Edits to a minibinder against a DUF4188 domain-containing protein

The target is a DUF4188 domain-containing protein from Brevibacterium casei.

Target sequence: MRSNDFSQAPPQARAGAYFLGANRYRSPLVMLGQLRRWPKLAKALRRAPGYLWHRSYYEFPDRIGLFVAFATRDDLLRFARTPEHVEIMHWLIGDGEKSPARGGFIRLLEAEEWGYTNGEFRAEDGRLAMIDSFTPISEE

Starting binder: SENEEFAKKVIAQLEKAVEENGGKSEPFLKILLKALEDADDPVEEEDLRFMAAQVFFVIGYYTGDKKYIKIAQELLQ

The predicted pose of the binder on its target:
């Protein structure tokens, strides 16, 4: 069912913008270096204006990722400039030393105005012709 | 509190894992303990689950024992 109103959806679905990133570390031992930095970053993240939700993920043995949802793109970019975020970026760059990460990515994403729902927060019925002609999940 | 009770339980599981492997994994546990000690506030359960799971994954990686991989996966559920 198409909808442009996700105000009653879970926090991860209410965002206008997202951060998706991950790093592969040089070794699992080096990866544990982020443990010292994570609590401070996570605290700052949860307090950031526009923060809605986040999930860290781990891909065995040496890749850690982060998926974050913000109300707006400007809120997300504002968080990126906080001291806590800058500090971990300096560690990842290595400051004239070999970086602890051997590769990684950052993608900034913006939510489409319209989405799809199948549940208690389903939108008002609109015309379903768009769904009949466009099936984003099953289209290959 | 409940966070402190969960933390004590998780740390005990990690200490057991270190002991089961002849102490070789102690440096990994010490990294976690130092991170918890250096935190200004008690670490949220979700963060502790993520941090502890990483230590179990690393123990599983270096020991080759898949039971630690399973423990780590359960912490992340």

All structures and effects described here come from computation, not from experiment.

Trial 1. The binder takes L to K at position 32, M to V at 51 and V to I at 55. It is a far poorer predicted binder than its parent, the starting design, and is dropped. In the parent, binder L32 rests against target L35, and M51 against target L35, W38 and P39. The variant cannot be placed reliably, so its contacts are unknown. Charge or branching beside this hydrophobic patch may be the trouble.

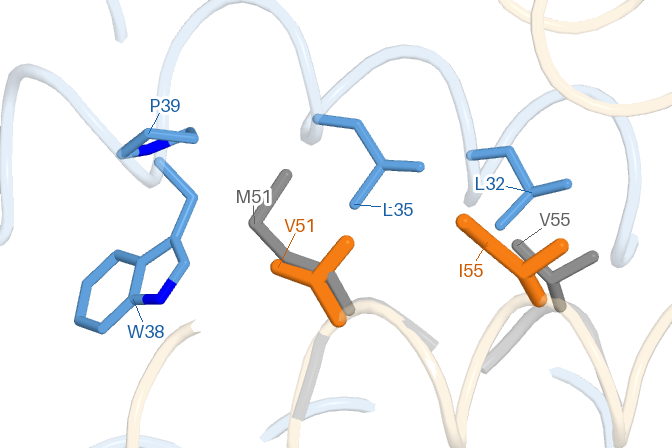
M to V at 51 and V to I at 55, with old side chains gray, new ones orange, and target L32, L35, W38 and P39 blue. Throughout, dashed lines are the polar contacts of just the one model drawn; some don't hold up in repeat predictions, and the text doesn't count them.

Trial 2. With F to D at position 28, the design is predicted to bind more weakly, and the parent stays. The ring contacts target L29 and L32, whereas aspartate reaches only L32; binder V43 also leaves target P39. A short, charged side chain probably covers these leucines poorly.

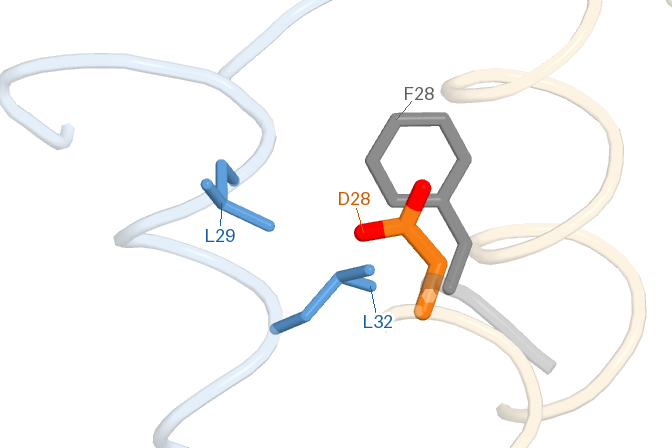
F to D at 28, beside target L29 and L32.

Trial 3. F to M at position 57 leaves predicted binding about the same and is not kept. Methionine holds the contact with target Y58 but gives up target F60, suggesting that a flexible hydrophobic chain can stand in for the ring.

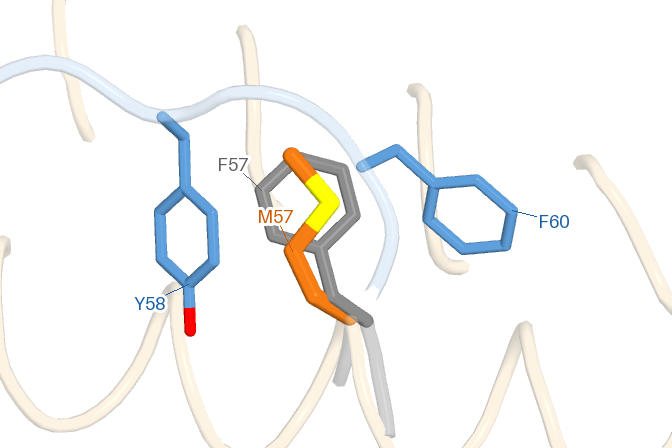
F to M at 57, beside target Y58 and F60.

Trial 4. N to D at position 3 gives a better predicted binder, which becomes the parent. Asparagine has no consistent partner, but aspartate forms salt bridges with target R36 and R37, hydrogen bonds to W91 and lies against G33. Its negative charge likely anchors the first helix at the arginine pair. Binder E2 now also pairs with target R36, and F6 meets target L35 and R36, while binder F28 and I31 lose leucine contacts.

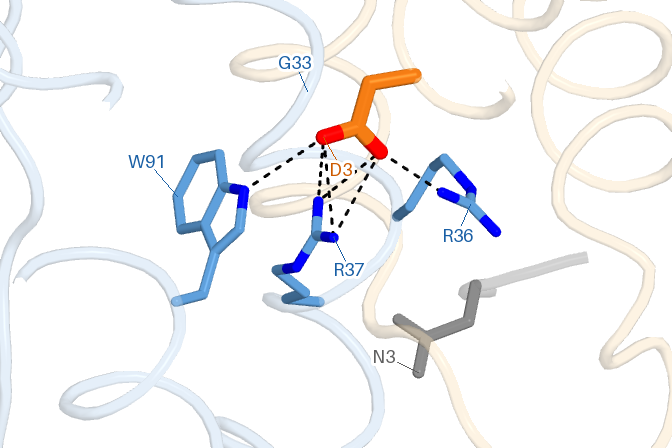
N to D at 3, with the old binder overlaid on the new pose, near target G33, R36, R37 and W91.

Trial 5. The edit is E to L at position 44. Predicted binding weakens, so the parent stands. Both side chains lie against target R46, but leucine cannot complement its charge, and the salt bridge from binder D41 to target K43 disappears. These losses may outweigh new contacts made by binder D47 and F50.

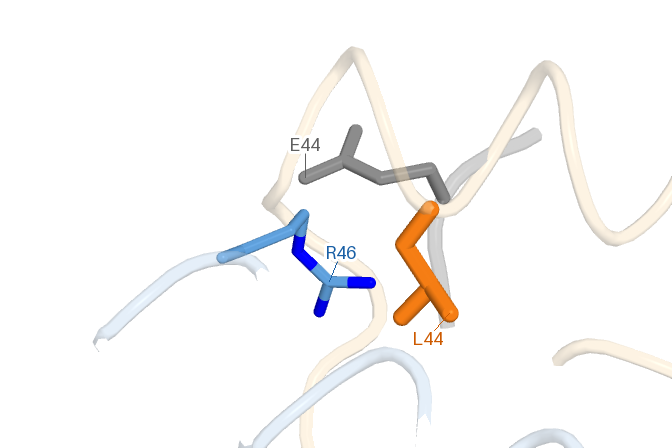
E to L at 44, beside target R46.

Trial 6. This trial combines P to E at position 42, E to P at 44 and G to A at 60. The result is predicted to bind more tightly, and all three edits pass into the parent. Binder E42 grazes target K43, R46 and R47, P44 keeps the contact with target R46, and position 60 still has no lasting partner. Binder D47 gains a hydrogen bond to target W38. Proline may stiffen the loop and alanine steady the helix, but their contributions cannot be separated from that of the new glutamate.

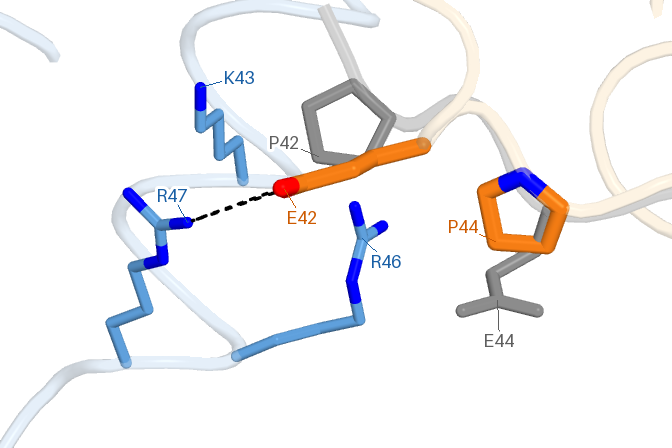
E to P at 44 and P to E at 42, near target K43, R46 and R47.

Trial 7. E to D at position 4, P to H at 44 and M to P at 51 make a poorer predicted binder and are discarded. Binder position 4 stays peripheral, and H44 adds a hydrogen bond to target R46. Position 51 trades target L35 and P39 for W38, while binder E46 loses its salt bridge to target R55 and D47 swaps its hydrogen bond to target W38 for one involving backbone. Proline plausibly distorts the third helix.

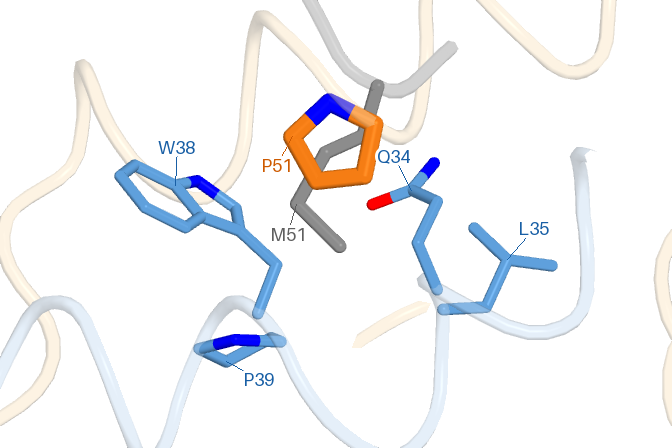
M to P at 51, among target Q34, L35, W38 and P39.

Trial 8. After I to W at position 11, F to I at 57 and I to L at 69, the design is predicted to bind much more weakly and is rejected. Positions 57 and 69 keep their partners. Position 11 moves from target L32 to L29, and binder V55 also loses target L32. Tryptophan may be too bulky here, though it is not tested alone.

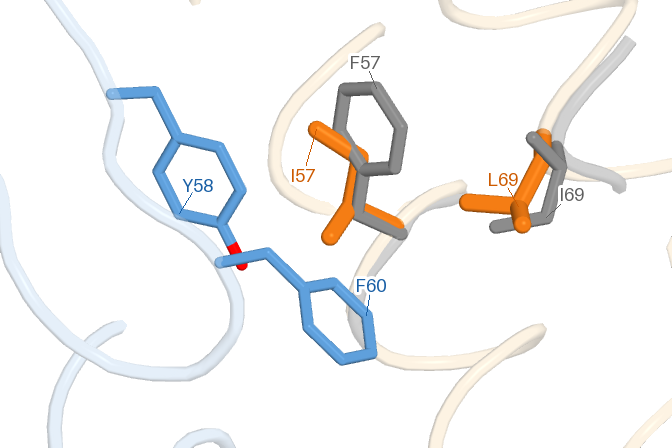
F to I at 57 and I to L at 69, near target Y58 and F60.

Trial 9. L to F at position 36 yields a poorer predicted binder, leaving the parent in place. Leucine only brushes target L35, R36 and P39, while phenylalanine settles against L35 and P39. However, binder D47 loses its hydrogen bond to target W38, so the added packing may come at the expense of a more useful polar contact.

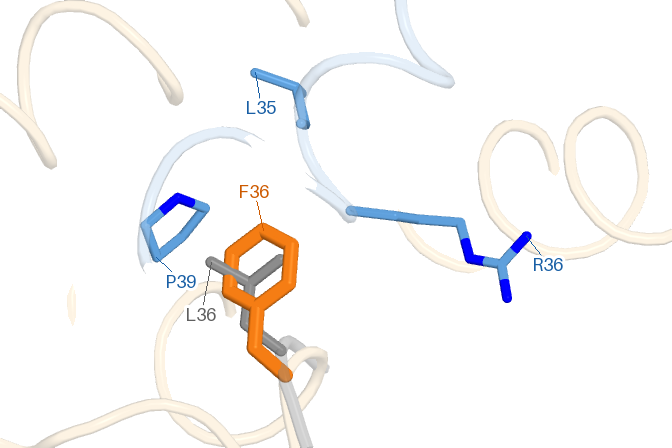
L to F at 36, near target L35, R36 and P39.

Trial 10. The edits are A to V at position 7, F to L at 50 and Q to F at 54. Predicted binding is essentially unchanged, and the parent stays. Binder V7 keeps target L32 but loses L29. Position 50 gives up its packing along target S56, Y57 and Y58, while position 54 exchanges a hydrogen bond to target Q34 for contact with Y58 and retains I64. The new ring may compensate for the one removed.

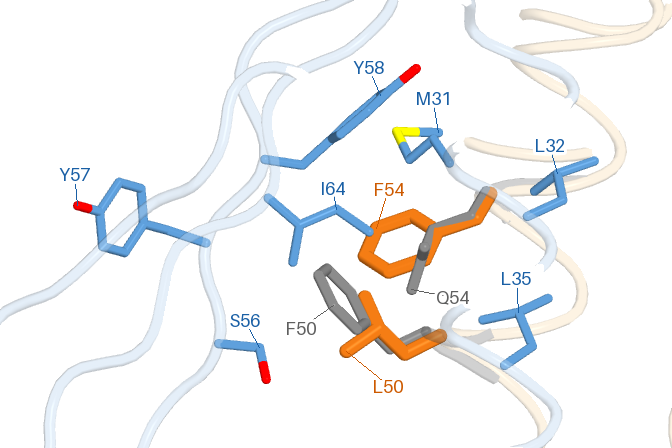
Q to F at 54 and F to L at 50, with target L35, S56, Y57, Y58 and I64.

Trial 11. E to I at position 42 makes little difference to predicted binding and is not adopted. Glutamate's faint contacts with target K43, R46 and R47 vanish, as does the salt bridge from binder E46 to target R55. Neither seems essential.

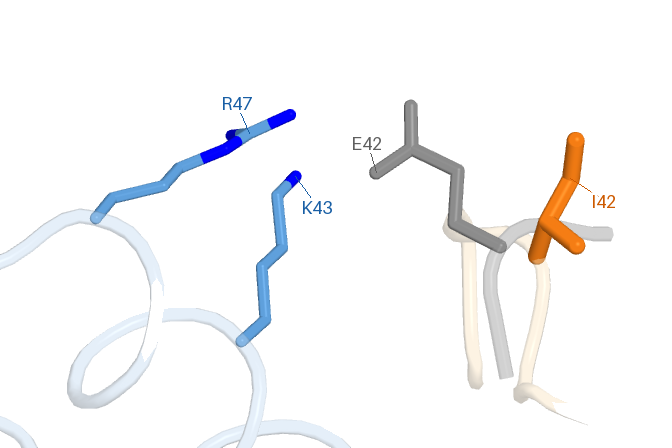
E to I at 42, near target K43 and R47.

Trial 12. With M to I at position 51, the design is a poorer predicted binder and is set aside. Methionine spans target L35 and P39; isoleucine reaches only L35. Although binder L36 picks up both, the hydrogen bond from D47 to target W38 is lost. The longer, unbranched methionine appears to fit better.

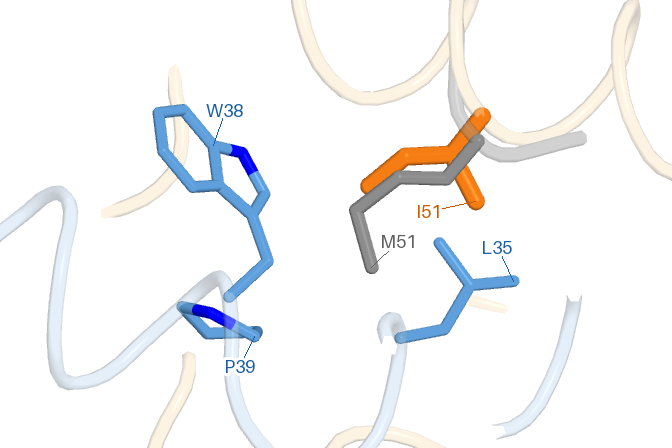
M to I at 51, near target L35, W38 and P39.

Trial 13. A to I at position 7 is predicted to bind about as tightly as the parent, which is retained. Both residues contact target L29 and L32. Any benefit of the larger side chain may be offset nearby, where binder D3 leaves target G33, I11 leaves target L32, and Y62 loses its hydrogen bond to the target L29 backbone.

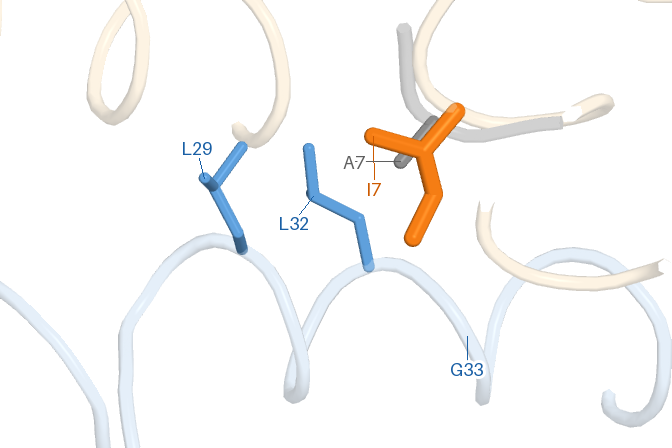
A to I at 7, near target L29, L32 and G33.

Trial 14. Y to T at position 61 weakens predicted binding and is dropped. Tyrosine covers target P28, F60 and P61, which threonine scarcely reaches. Binder Y62 also loses its packing against target P28 and its hydrogen bond to L29. This patch of prolines and phenylalanine seems to suit a broad ring.

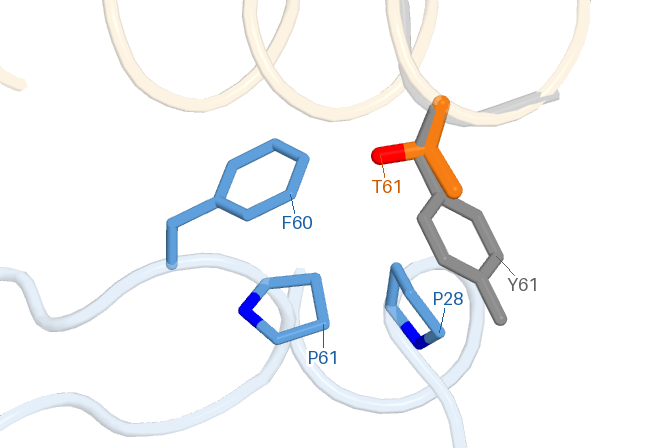
Y to T at 61, near target P28, F60 and P61.

Trial 15. A to L at position 7, F to W at 57 and V to L at 58 produce a much poorer predicted binder, and none is kept. In the parent, A7 contacts target L29 and L32, F57 target Y58 and F60, and V58 target P28 and L32. Enlarging all three may crowd the interface, but no dependable model of the complex is available to show it.

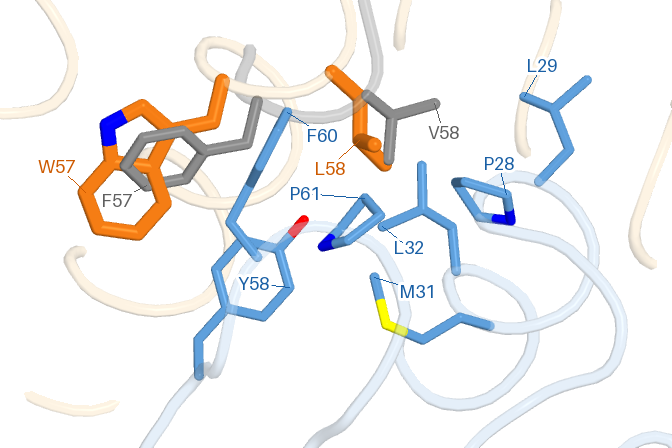
V to L at 58 and F to W at 57, with target P28, L32, Y58 and F60.

Trial 16. The binder takes F to L at position 6, K to R at 8 and E to R at 46. It is predicted to bind far more weakly, so the parent remains. Position 6 loses target L35 and R36, and position 8 its light touch on target L29. At 46, a salt bridge to target R55 gives way to adjacent positive charges. Binder E2 also parts from target R36, and D3 from target W91. Repulsion and a loosened first helix could both contribute.

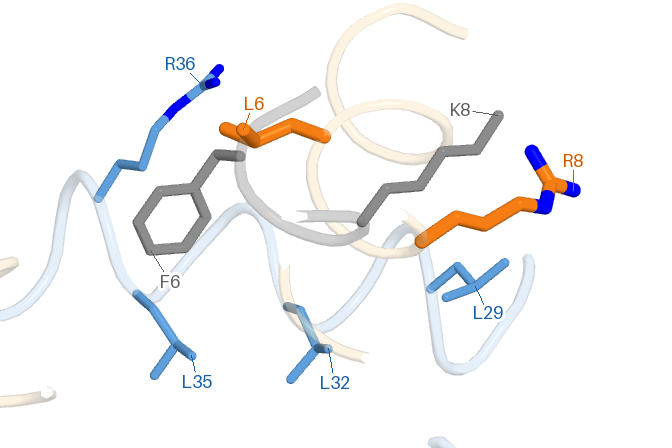
F to L at 6 and K to R at 8, near target L29, L32, L35 and R36.

Trial 17. Combining A to I at position 7, P to M at 44 and Q to V at 54 gives a far poorer predicted binder, which is discarded. Positions 7 and 44 keep their partners, while 54 trades its hydrogen bond to target Q34 and contact with I64 for packing against L35 and Y58. Binder D3 and F6 also lose contacts. Since the edit at 7 is neutral alone, suspicion falls on the other two or on the combination.

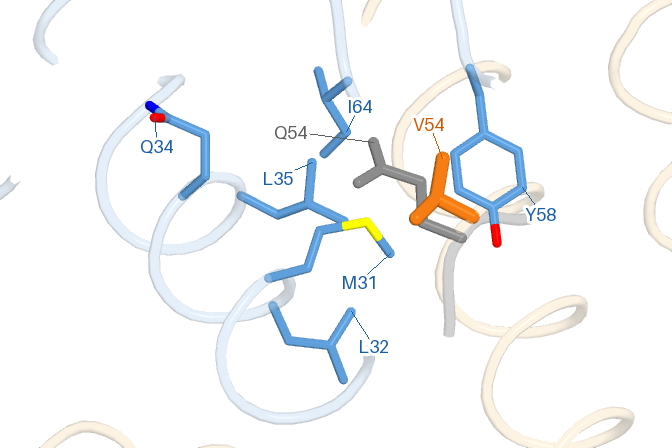
Q to V at 54, with target Q34, L35, Y58 and I64.

Trial 18. The edits are E to R at position 2, E to Q at 4 and Y to P at 62. Much weaker binding is predicted, and the parent is kept. Position 2 loses its salt bridge to target R36, position 4 its glancing contact with target L29, and position 62 its hold on target P28 and L29. The binder shifts, taking D3 off target R36 and R37 and returning F28 and I31 to the target leucines. Charge reversal and a helix-breaking proline are both plausible causes.

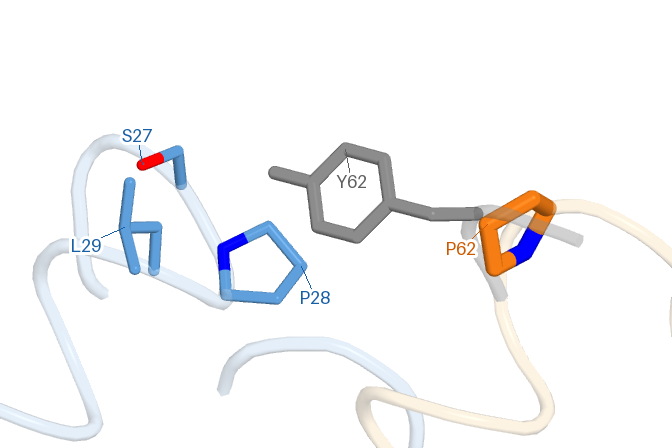
Y to P at 62, near target S27, P28 and L29.

The best design comes from trial 6 and carries N to D at position 3, P to E at 42, E to P at 44 and G to A at 60. It is a far better predicted binder than the start, with a confidently modelled interface.

Final binder: SEDEEFAKKVIAQLEKAVEENGGKSEPFLKILLKALEDADDEVPEEDLRFMAAQVFFVIAYYTGDKKYIKIAQELLQ

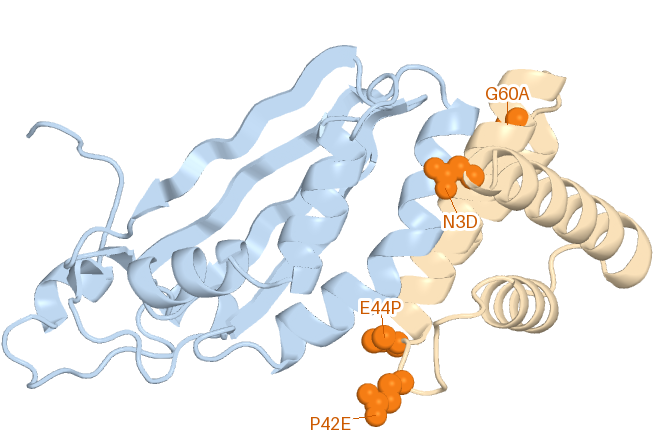
The final complex, with the target pale blue, the binder pale orange and side chains that differ from the start as orange spheres.

The predictions favor a hydrophobic binder face bordered by acidic residues. Aspartate at binder position 3, facing target R36 and R37, is the one gain traced to a single edit; binder E2, D40, E46 and D47 pair with target R36, K43, R55 and R46, respectively. Binder F6, A7, I11, M51, V55 and V58 cover the target's leucine-rich helix, with methionine preferred at 51. Tyrosines at 61 and 62 sit against target P28, F50 and F57 meet target Y58, and Q54 hydrogen bonds to target Q34. Binder positions 7, 42 and 57 each tolerate a different hydrophobic residue, and 50 and 54 may be able to trade a ring.

The predictions disfavor charge against the target leucines, a small residue at 61, and edits that cost binder D47 its hydrogen bond to target W38. Less certainly, because the evidence comes from combined edits, they also argue against positive charges facing the target arginines, proline in the third helix, and enlarging several packed side chains at once.